# A nanobody against the tryptophan face of a cytochrome

A tryptophan on a helix offers its broad ring to the binder, with other aromatic side chains nearby and charged ones around them. This site belongs to a C-type cytochrome from a Chloroflexota bacterium, and the binder is a nanobody.

Target: MLSATAKWGFALILVLLLTGCADWSEFSRRVENPYPGDVAVVARGNTLYVAQGCAVCHGEKGAGNGPEAARLPVPPPDFTNRERMITRSDPDLFWAIVRGRERGQMPAYAEKLSENEIWDLVNYLRSLYQ

Starting nanobody: QVQLQESGGGTVQPGGSLKLSCSAAPEIASRIVAFGWFRQAPGQEREFVAGILRDGDNTYYADSVKGRFTISRDNAMNAVYLQMNSVKAEDTAVYYCAALALRLSRGSGRLEDYWGQGTQVTVSS

A model of the two together, with the target as the first chain:
């Protein structure tokens, strides 16, 4: 018989297996936000958010209410929701921007933006629920 | 076919140095987003050693090698390197070059990994 603690531990192990390439998981977590909360970084992220057209789906203020949001098969995340955003690590946000999300029709940005530009965006997204 | 090719492995004395090299085939090079070095000693799981994003300046290391090993890349040559200094017996392993590449589908992507065949590094006196 499994206790509630054992069920939690089993669920955590299953999630790690489902995230796939276990060999790369340590690397992906080590790709850390180099300038968390830096004002200049946030300002550059705002500029990129506009230039890359993120607001078309995510909204001008990141609320997930952009003009194309209703046409997406999965609602875009609301970056102003602190409770949801604090459950995501900075690397999780980074890699999502790198590869995009097929089910949400979010494009990949790995070939469009440098590592530092993607970090600028992550820092900007974090500012939206502050 | 071989998408990543390592070279430079061999035997080295403790405290010595060795440089590993890896080149990516042109067929995958444009899709690569990150290079990594991994290693596997007998009876152990393969472990991360060092990594670098193709378009970033930052380098990332396992704690066991930080300060002793240096990863670098040459994007014009589609190559990545591992400079191993102050080697220890516990550095003995098969070293693998690896790459994360992006396969686009409808504008979004999935990460795929590619692995070299491995090159043996043996640290012995």
């Amino acid at each position: 018989m499994l206790s509630a603690t054992a069920k939690w531990g089993f669920a955590l192990i299953l999630v790690l297996l489902l995230t796939g390439c276990a060999d790369w998981s340590e690397f992906s977590r080590r790709v850390e936000n180099p300038y968390p909360g830096d004002v200049a970084v946030v300002a550059r992220g705002n500029t990129l958010y506009v230039a890359q057209g993120c607001a078309v789906c995510h909204g001008e203020k990141g609320a997930g209410n952009g003009p194309e949001a209703a046409r997406l098969p999965v609602p875009p995340p609301d970056f102003t929701n602190r409770e949801r955003m604090i459950t995501r690590s900075d690397p999780d946000l980074f890699w999502a921007i790198v590869r995009g999300r097929e089910r949400g029709q979010m494009p990949a940005y790995a070939e469009k933006l440098s590592e530092n530009e993607i970090w600028d965006l992550v820092n900007y997204l974090r500012s939206l629920y502050q | 076919q071989v998408q990543l090719q390592e070279s430079g492995g061999g035997t080295v004395q403790p405290g010595g140095s060795l440089k590993l090299s890896c080149s990516a085939a042109p067929e995958i090079a444009s899709r690569i987003v990150a290079f990594g070095w991994f290693r596997q000693a007998p009876g152990q799981e393969r472990e991360f050693v060092a990594g670098i994003l193709r378009d970033g300046d930052n380098t990332y290391y396992a704690d066991s090698v930080k300060g002793r090993f240096t990863i670098s890349r040459d994007n014009a040559m589609n190559a990545v390197y591992l400079q191993m200094n102050s080697v220890k017996a516990e550095d003995t392993a098969v070293y693998y070059c690896a790459a994360l590449a992006l396969r686009l589908s409808r504008g979004s992507g999935r990460l795929e990994d590619y692995w070299g065949q491995g090159t043996q590094v043996t640290v012995s006196s």

All structures and outcomes here come from a model's computation, and none is measured by experiment. Residues are numbered sequentially along each chain, without an antibody numbering scheme. Each variant changes the nanobody and is compared with the baseline, the best design so far.

## CDR3 and the target's tryptophans

Arginine 110 in CDR3 only grazes target Glu102. What follows from changing arginine 110 to tyrosine?

Prediction: Binding is about as likely as before, by the model, and the baseline stays. The tyrosine finds no lasting partner, and binder Leu100 and Leu111 lose contacts with target Trp95 and Arg99, respectively. The arginine probably contributes little.

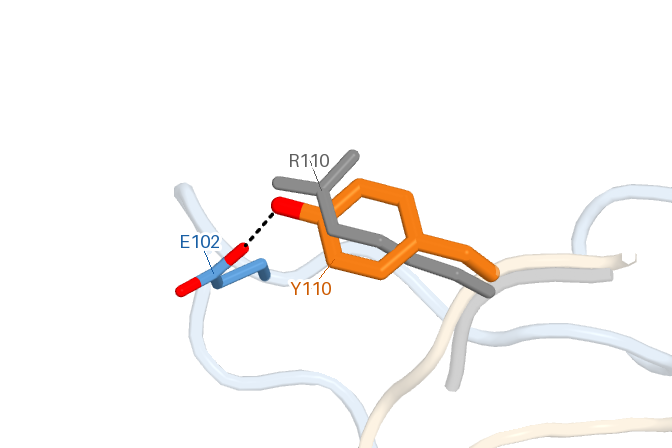
Arginine 110 to tyrosine near target Glu102, with the old side chain gray, the new one orange and target residues blue. These views use one predicted model apiece and draw its polar contacts as dashes; the text follows the consensus of the predictions, so the two can differ.

Binder Leu100 rests against target Trp24 and Trp95. How does leucine 100 to arginine fare?

Prediction: The model finds this variant far less likely to bind and cannot place it reliably. A long, charged side chain may fit poorly where a compact hydrocarbon meets the rings.

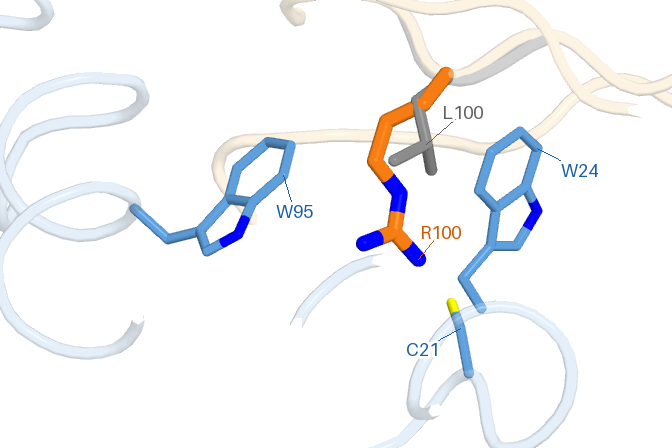
Leucine 100 to arginine, overlaid on the baseline pose, with target Trp24 and Trp95.

## CDR2 and the surrounding contacts

In CDR2, Tyr60 lies against target Phe27, Arg30 and Val31 and hydrogen-bonds to Glu115. What about tyrosine 60 to tryptophan?

Prediction: Binding becomes much less likely, by the model, and the pose is uncertain. Tryptophan is bulkier and lacks the hydroxyl, so it probably cannot reproduce tyrosine's fit.

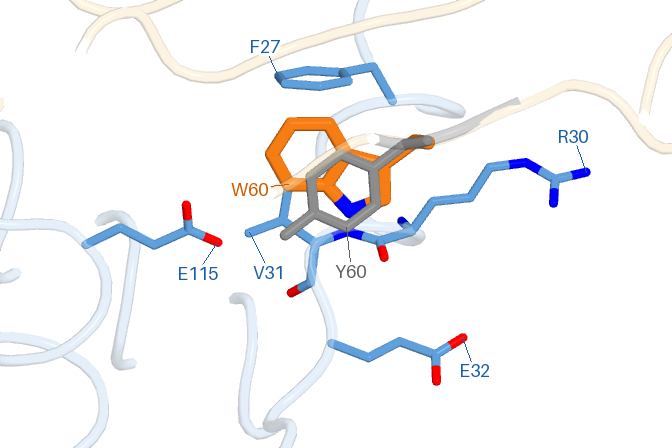
Tyrosine 60 to tryptophan, overlaid on the baseline pose, with target Phe27, Arg30, Val31 and Glu115.

Binder Leu53, also in CDR2, touches target Phe27, Phe94, Trp95 and Glu115. What does leucine 53 to arginine do?

Prediction: By the model, the variant is far less likely to bind, with no dependable pose. Despite the nearby glutamate, this largely aromatic pocket seems a costly place to bury a charge.

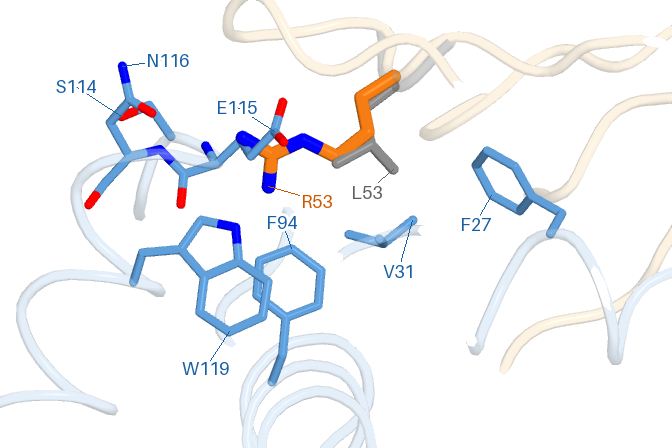
Leucine 53 to arginine, overlaid on the baseline pose, with target Phe27, Phe94 and Glu115.

Binder Ser108 sits against the target loop at Gly100, Arg101, Glu102 and Pro107, hydrogen-bonding to the Glu102 backbone. What if serine 108 to aspartate accompanies tyrosine 60 to asparagine, replacing the ring beside target Phe27?

Prediction: The pair is much less likely to bind, by the model, and no clear complex emerges. Losing the ring or bringing a negative charge near target Glu102 could each be responsible.

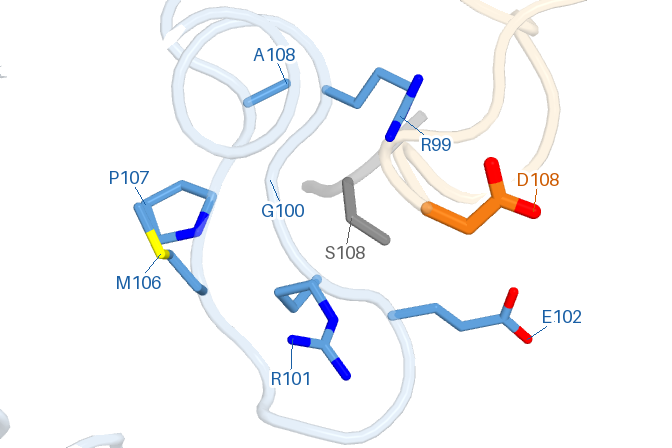
Serine 108 to aspartate, with target Arg101, Glu102 and Pro107.

Binder Leu100 meets both target tryptophans, while Leu111 leans on target Arg99. How do leucine 100 to valine and leucine 111 to isoleucine fare together?

Prediction: The model rates binding less likely. Binder Ile111 still meets Arg99, but Val100 only brushes Trp95. Binder Leu53 and Tyr60 also lose aromatic contacts, although Asn58 gains a hydrogen bond to target Asn116. Valine may be too short, but neither change is tested alone.

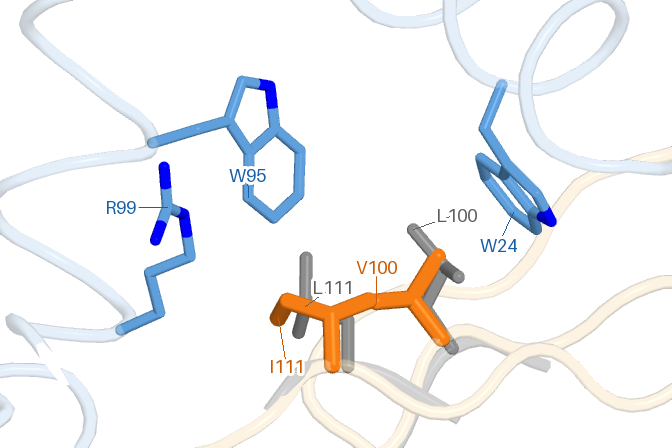
Leucine 100 to valine and leucine 111 to isoleucine, with target Trp24, Trp95 and Arg99.

The hydroxyl of binder Tyr60 reaches target Glu115. What happens with tyrosine 60 to phenylalanine?

Prediction: This variant is less likely to bind, by the model. The ring keeps its three neighbours, but the hydrogen bond goes, as does the salt bridge from binder Asp63 to target Arg30. Binder Arg54 and Asp55 gain hydrogen bonds, which apparently do not compensate for these losses.

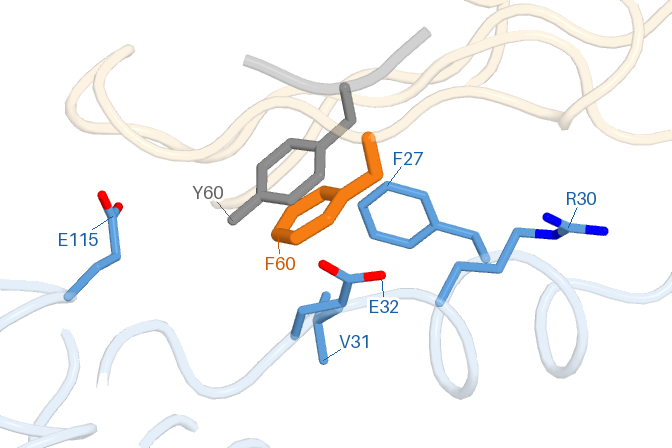
Tyrosine 60 to phenylalanine, with target Phe27, Arg30, Val31 and Glu115.

Binder Asp55 lightly touches target Ala110, Ser114 and Glu115, and binder Ala98 sits against target Trp24. What comes of aspartate 55 to leucine with alanine 98 to leucine?

Prediction: The modelled chance of binding falls sharply, and placement is unreliable. A leucine at 98 might crowd Trp24, or losing the aspartate might reshape CDR2.

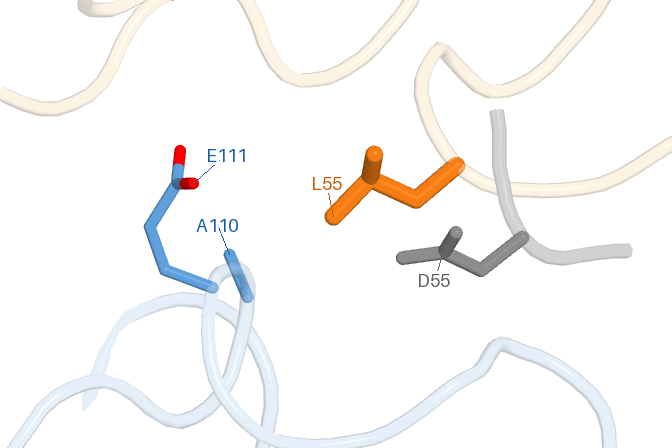
Aspartate 55 to leucine, with target Ala110 and Glu111.

Binder Leu100 has target Trp24 and Trp95 as neighbours. What is the effect of leucine 100 to tryptophan?

Prediction: Binding is far less likely, by the model, which settles on no pose. Together with the arginine and valine variants, this suggests a space suited to leucine's size.

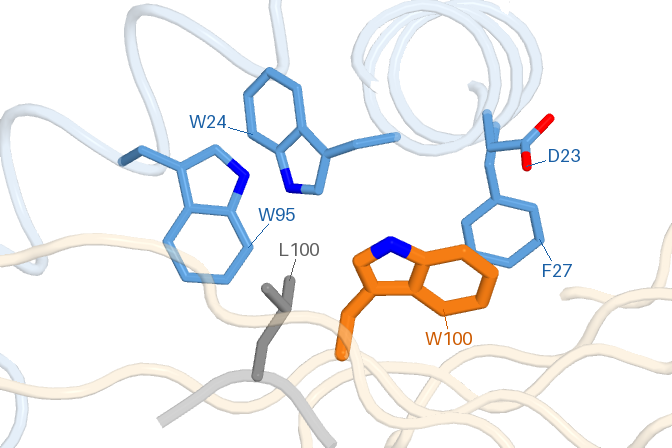
Leucine 100 to tryptophan, overlaid on the baseline pose, with target Trp24, Phe27 and Trp95.

Gly56 in CDR2 makes only glancing contact with target Glu115. How does glycine 56 to asparagine turn out?

Prediction: The model makes it much less likely to bind and leaves the pose in doubt. So faint a contact does not explain this; the loop may need glycine's small size or flexibility.

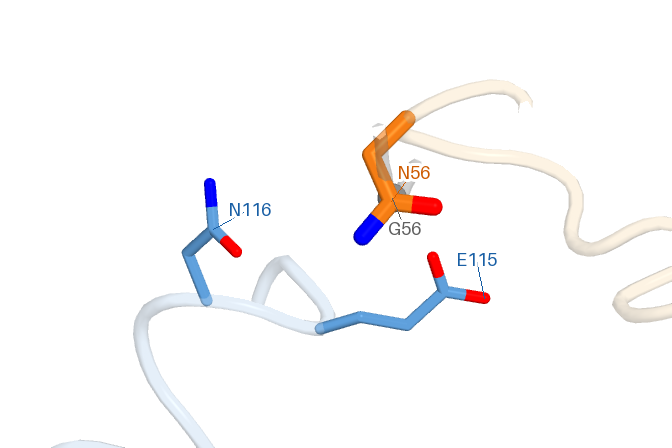
Glycine 56 to asparagine, with target Glu115 and Asn116.

Binder Leu53 occupies the pocket formed by target Phe27, Phe94, Trp95 and Glu115. What about leucine 53 to phenylalanine?

Prediction: This variant is more likely to bind, by the model, and becomes the baseline. The ring keeps all four contacts and reaches target Val31, while binder Asp55 gains a backbone hydrogen bond with Glu115. A larger nonpolar side chain probably fills the pocket better.

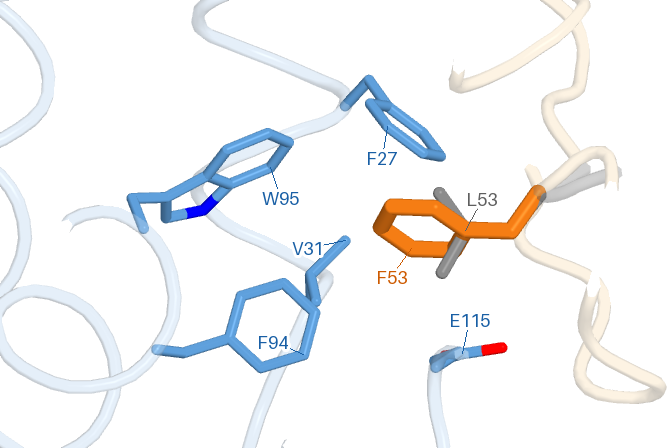
Leucine 53 to phenylalanine, with target Phe27, Val31, Phe94, Trp95 and Glu115.

With Phe53 in place, binder Gly56 still only skims target Glu115. What does glycine 56 to proline do?

Prediction: By the model, binding is far less likely. Proline makes no stable contact, and binder Asp55 and Asn58 lose their hydrogen bonds to Glu115, though Arg54 gains one to the backbone of target Ala110. As with asparagine, replacing glycine may distort the loop.

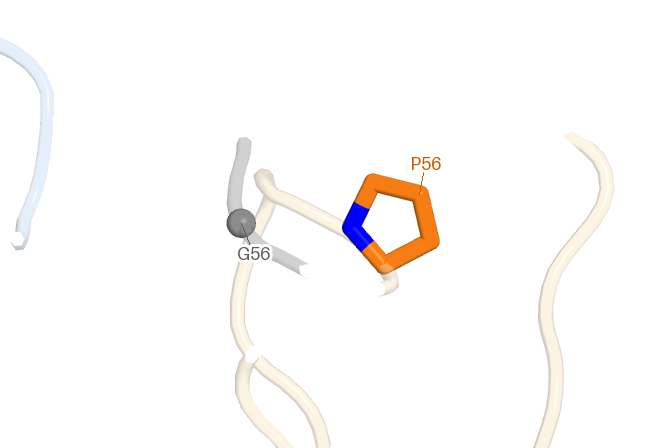
Glycine 56 to proline, with the old binder overlaid on the new pose and no target residue close enough to draw.

Binder Phe53 contacts target Phe27, Val31, Phe94, Trp95 and Glu115. How does phenylalanine 53 to tyrosine compare?

Prediction: One added hydroxyl leaves the variant much less likely to bind, by the model, and without a trustworthy pose. The pocket may lack room or a well-placed partner for a polar group, consistent with the arginine result.

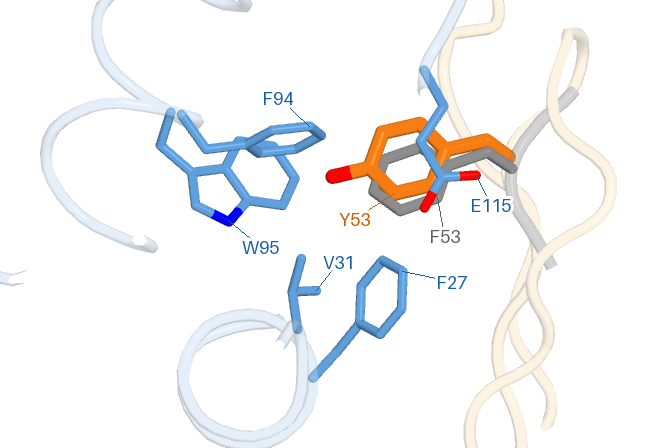
Phenylalanine 53 to tyrosine, with target Phe27, Val31, Phe94, Trp95 and Glu115.

## The CDR3 rim and CDR1

Gly107 in CDR3 shares a backbone hydrogen bond with target Ala108. What follows from glycine 107 to phenylalanine?

Prediction: The model judges binding more likely, and the change joins Phe53 in the baseline. The ring lies against target Glu102 and Gln105, and binder Ser105 and Ser108 gain hydrogen bonds to Glu102. These gains apparently outweigh losing the old backbone bond and the contact between binder Leu100 and target Trp95.

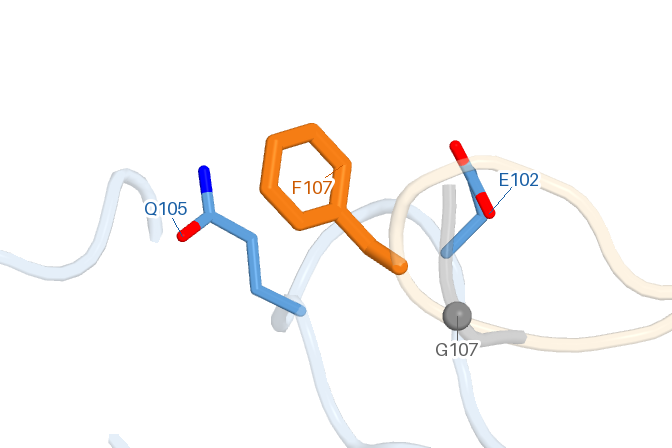
Glycine 107 to phenylalanine, with target Glu102 and Gln105.

In this baseline, binder Asp113 touches target Cys21 and Trp24. What about aspartate 113 to glutamate?

Prediction: The variant is about equally likely to bind, by the model, so aspartate stays. Glutamate keeps the Trp24 contact but not the one with Cys21, and a few contacts shift elsewhere. The extra length seems tolerated.

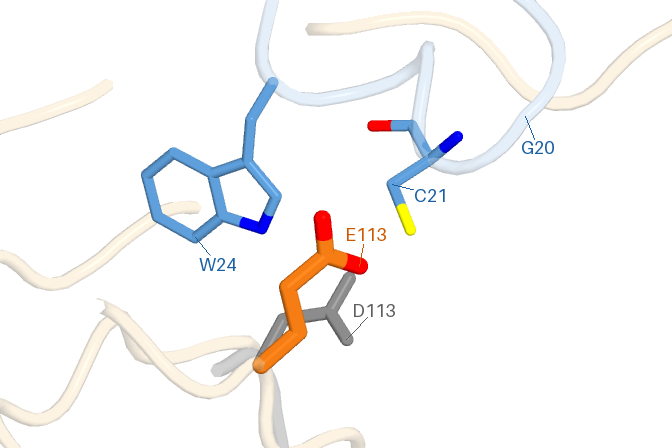
Aspartate 113 to glutamate, with target Gly20, Cys21 and Trp24.

Gly36 in CDR1 and Ala99 in CDR3 each just reach target Trp24. How do glycine 36 to aspartate and alanine 99 to asparagine fare together?

Prediction: Binding is far less likely, by the model, with no convincing arrangement of the chains. Larger polar groups may crowd Trp24 or disturb the nanobody's own packing, and either change could be the cause.

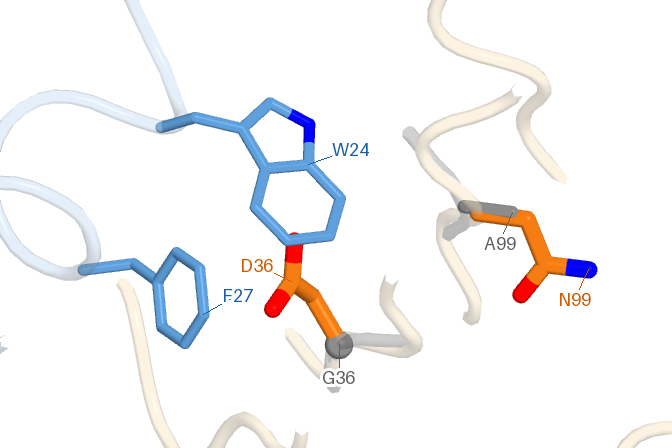
Glycine 36 to aspartate and alanine 99 to asparagine, overlaid on the baseline pose, with target Trp24 and Phe27.

In CDR1, Ala34 contacts target Phe27, and Phe35 grazes target Trp24. What comes of alanine 34 to valine with phenylalanine 35 to tyrosine?

Prediction: The pair is more likely to bind, by the model, and both changes are kept. Binder Val34 spans Trp24 and Phe27, while Tyr35 remains marginal. Contact with target Arg99 passes from binder Leu102 to Leu111. Valine's added packing is a plausible reason, but no variant separates the two changes.

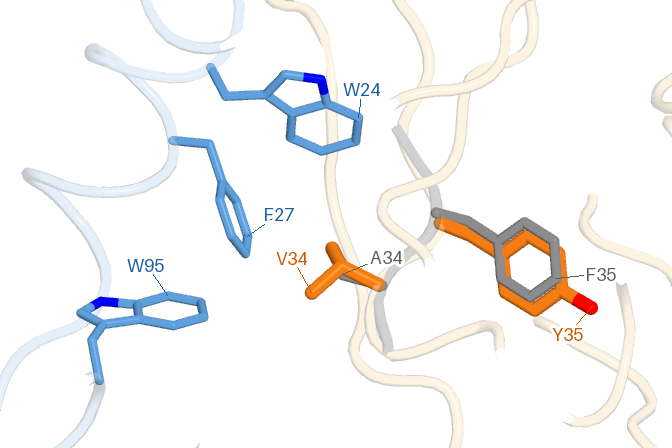
Alanine 34 to valine and phenylalanine 35 to tyrosine, with target Trp24, Phe27 and Trp95.

## The whole interface

The best design carries Val34, Tyr35, Phe53 and Phe107. By the model, it is far more likely to bind than the starting nanobody, and its interface is confidently placed.

Final nanobody: QVQLQESGGGTVQPGGSLKLSCSAAPEIASRIVVYGWFRQAPGQEREFVAGIFRDGDNTYYADSVKGRFTISRDNAMNAVYLQMNSVKAEDTAVYYCAALALRLSRFSGRLEDYWGQGTQVTVSS

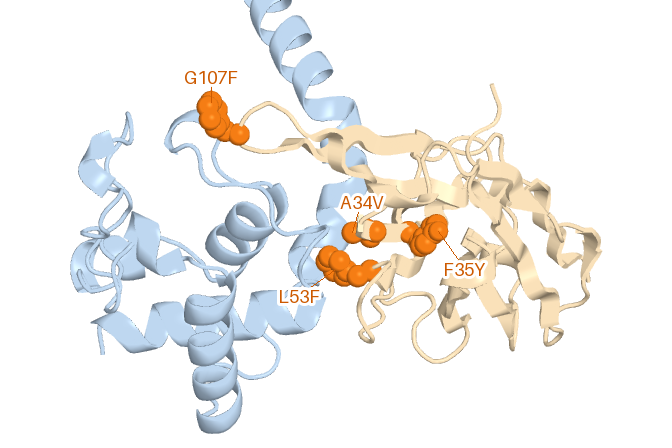
The final complex, with the target pale blue, the binder pale orange and the changed side chains as orange spheres.

The predictions favor closely fitted nonpolar side chains over target Trp24, Phe27, Phe94 and Trp95: phenylalanine at binder position 53, leucine at 100 and possibly valine at 34. Around target Glu115, they favor tyrosine at binder position 60, supplying both ring and hydroxyl, and glycine at 56. At the rim, they favor phenylalanine at 107, against target Glu102 and Gln105. The final model also retains salt bridges from binder Arg46 to target Asp23 and from binder Asp63 to target Arg30, though neither binder residue is varied.

The changes to avoid, on these predictions, are polar or charged groups at binder position 53, arginine or tryptophan at 100, and replacements for Tyr60 or Gly56. Larger side chains at binder positions 36, 98 and 99, beside target Trp24, also call for caution, although that evidence comes only from paired changes.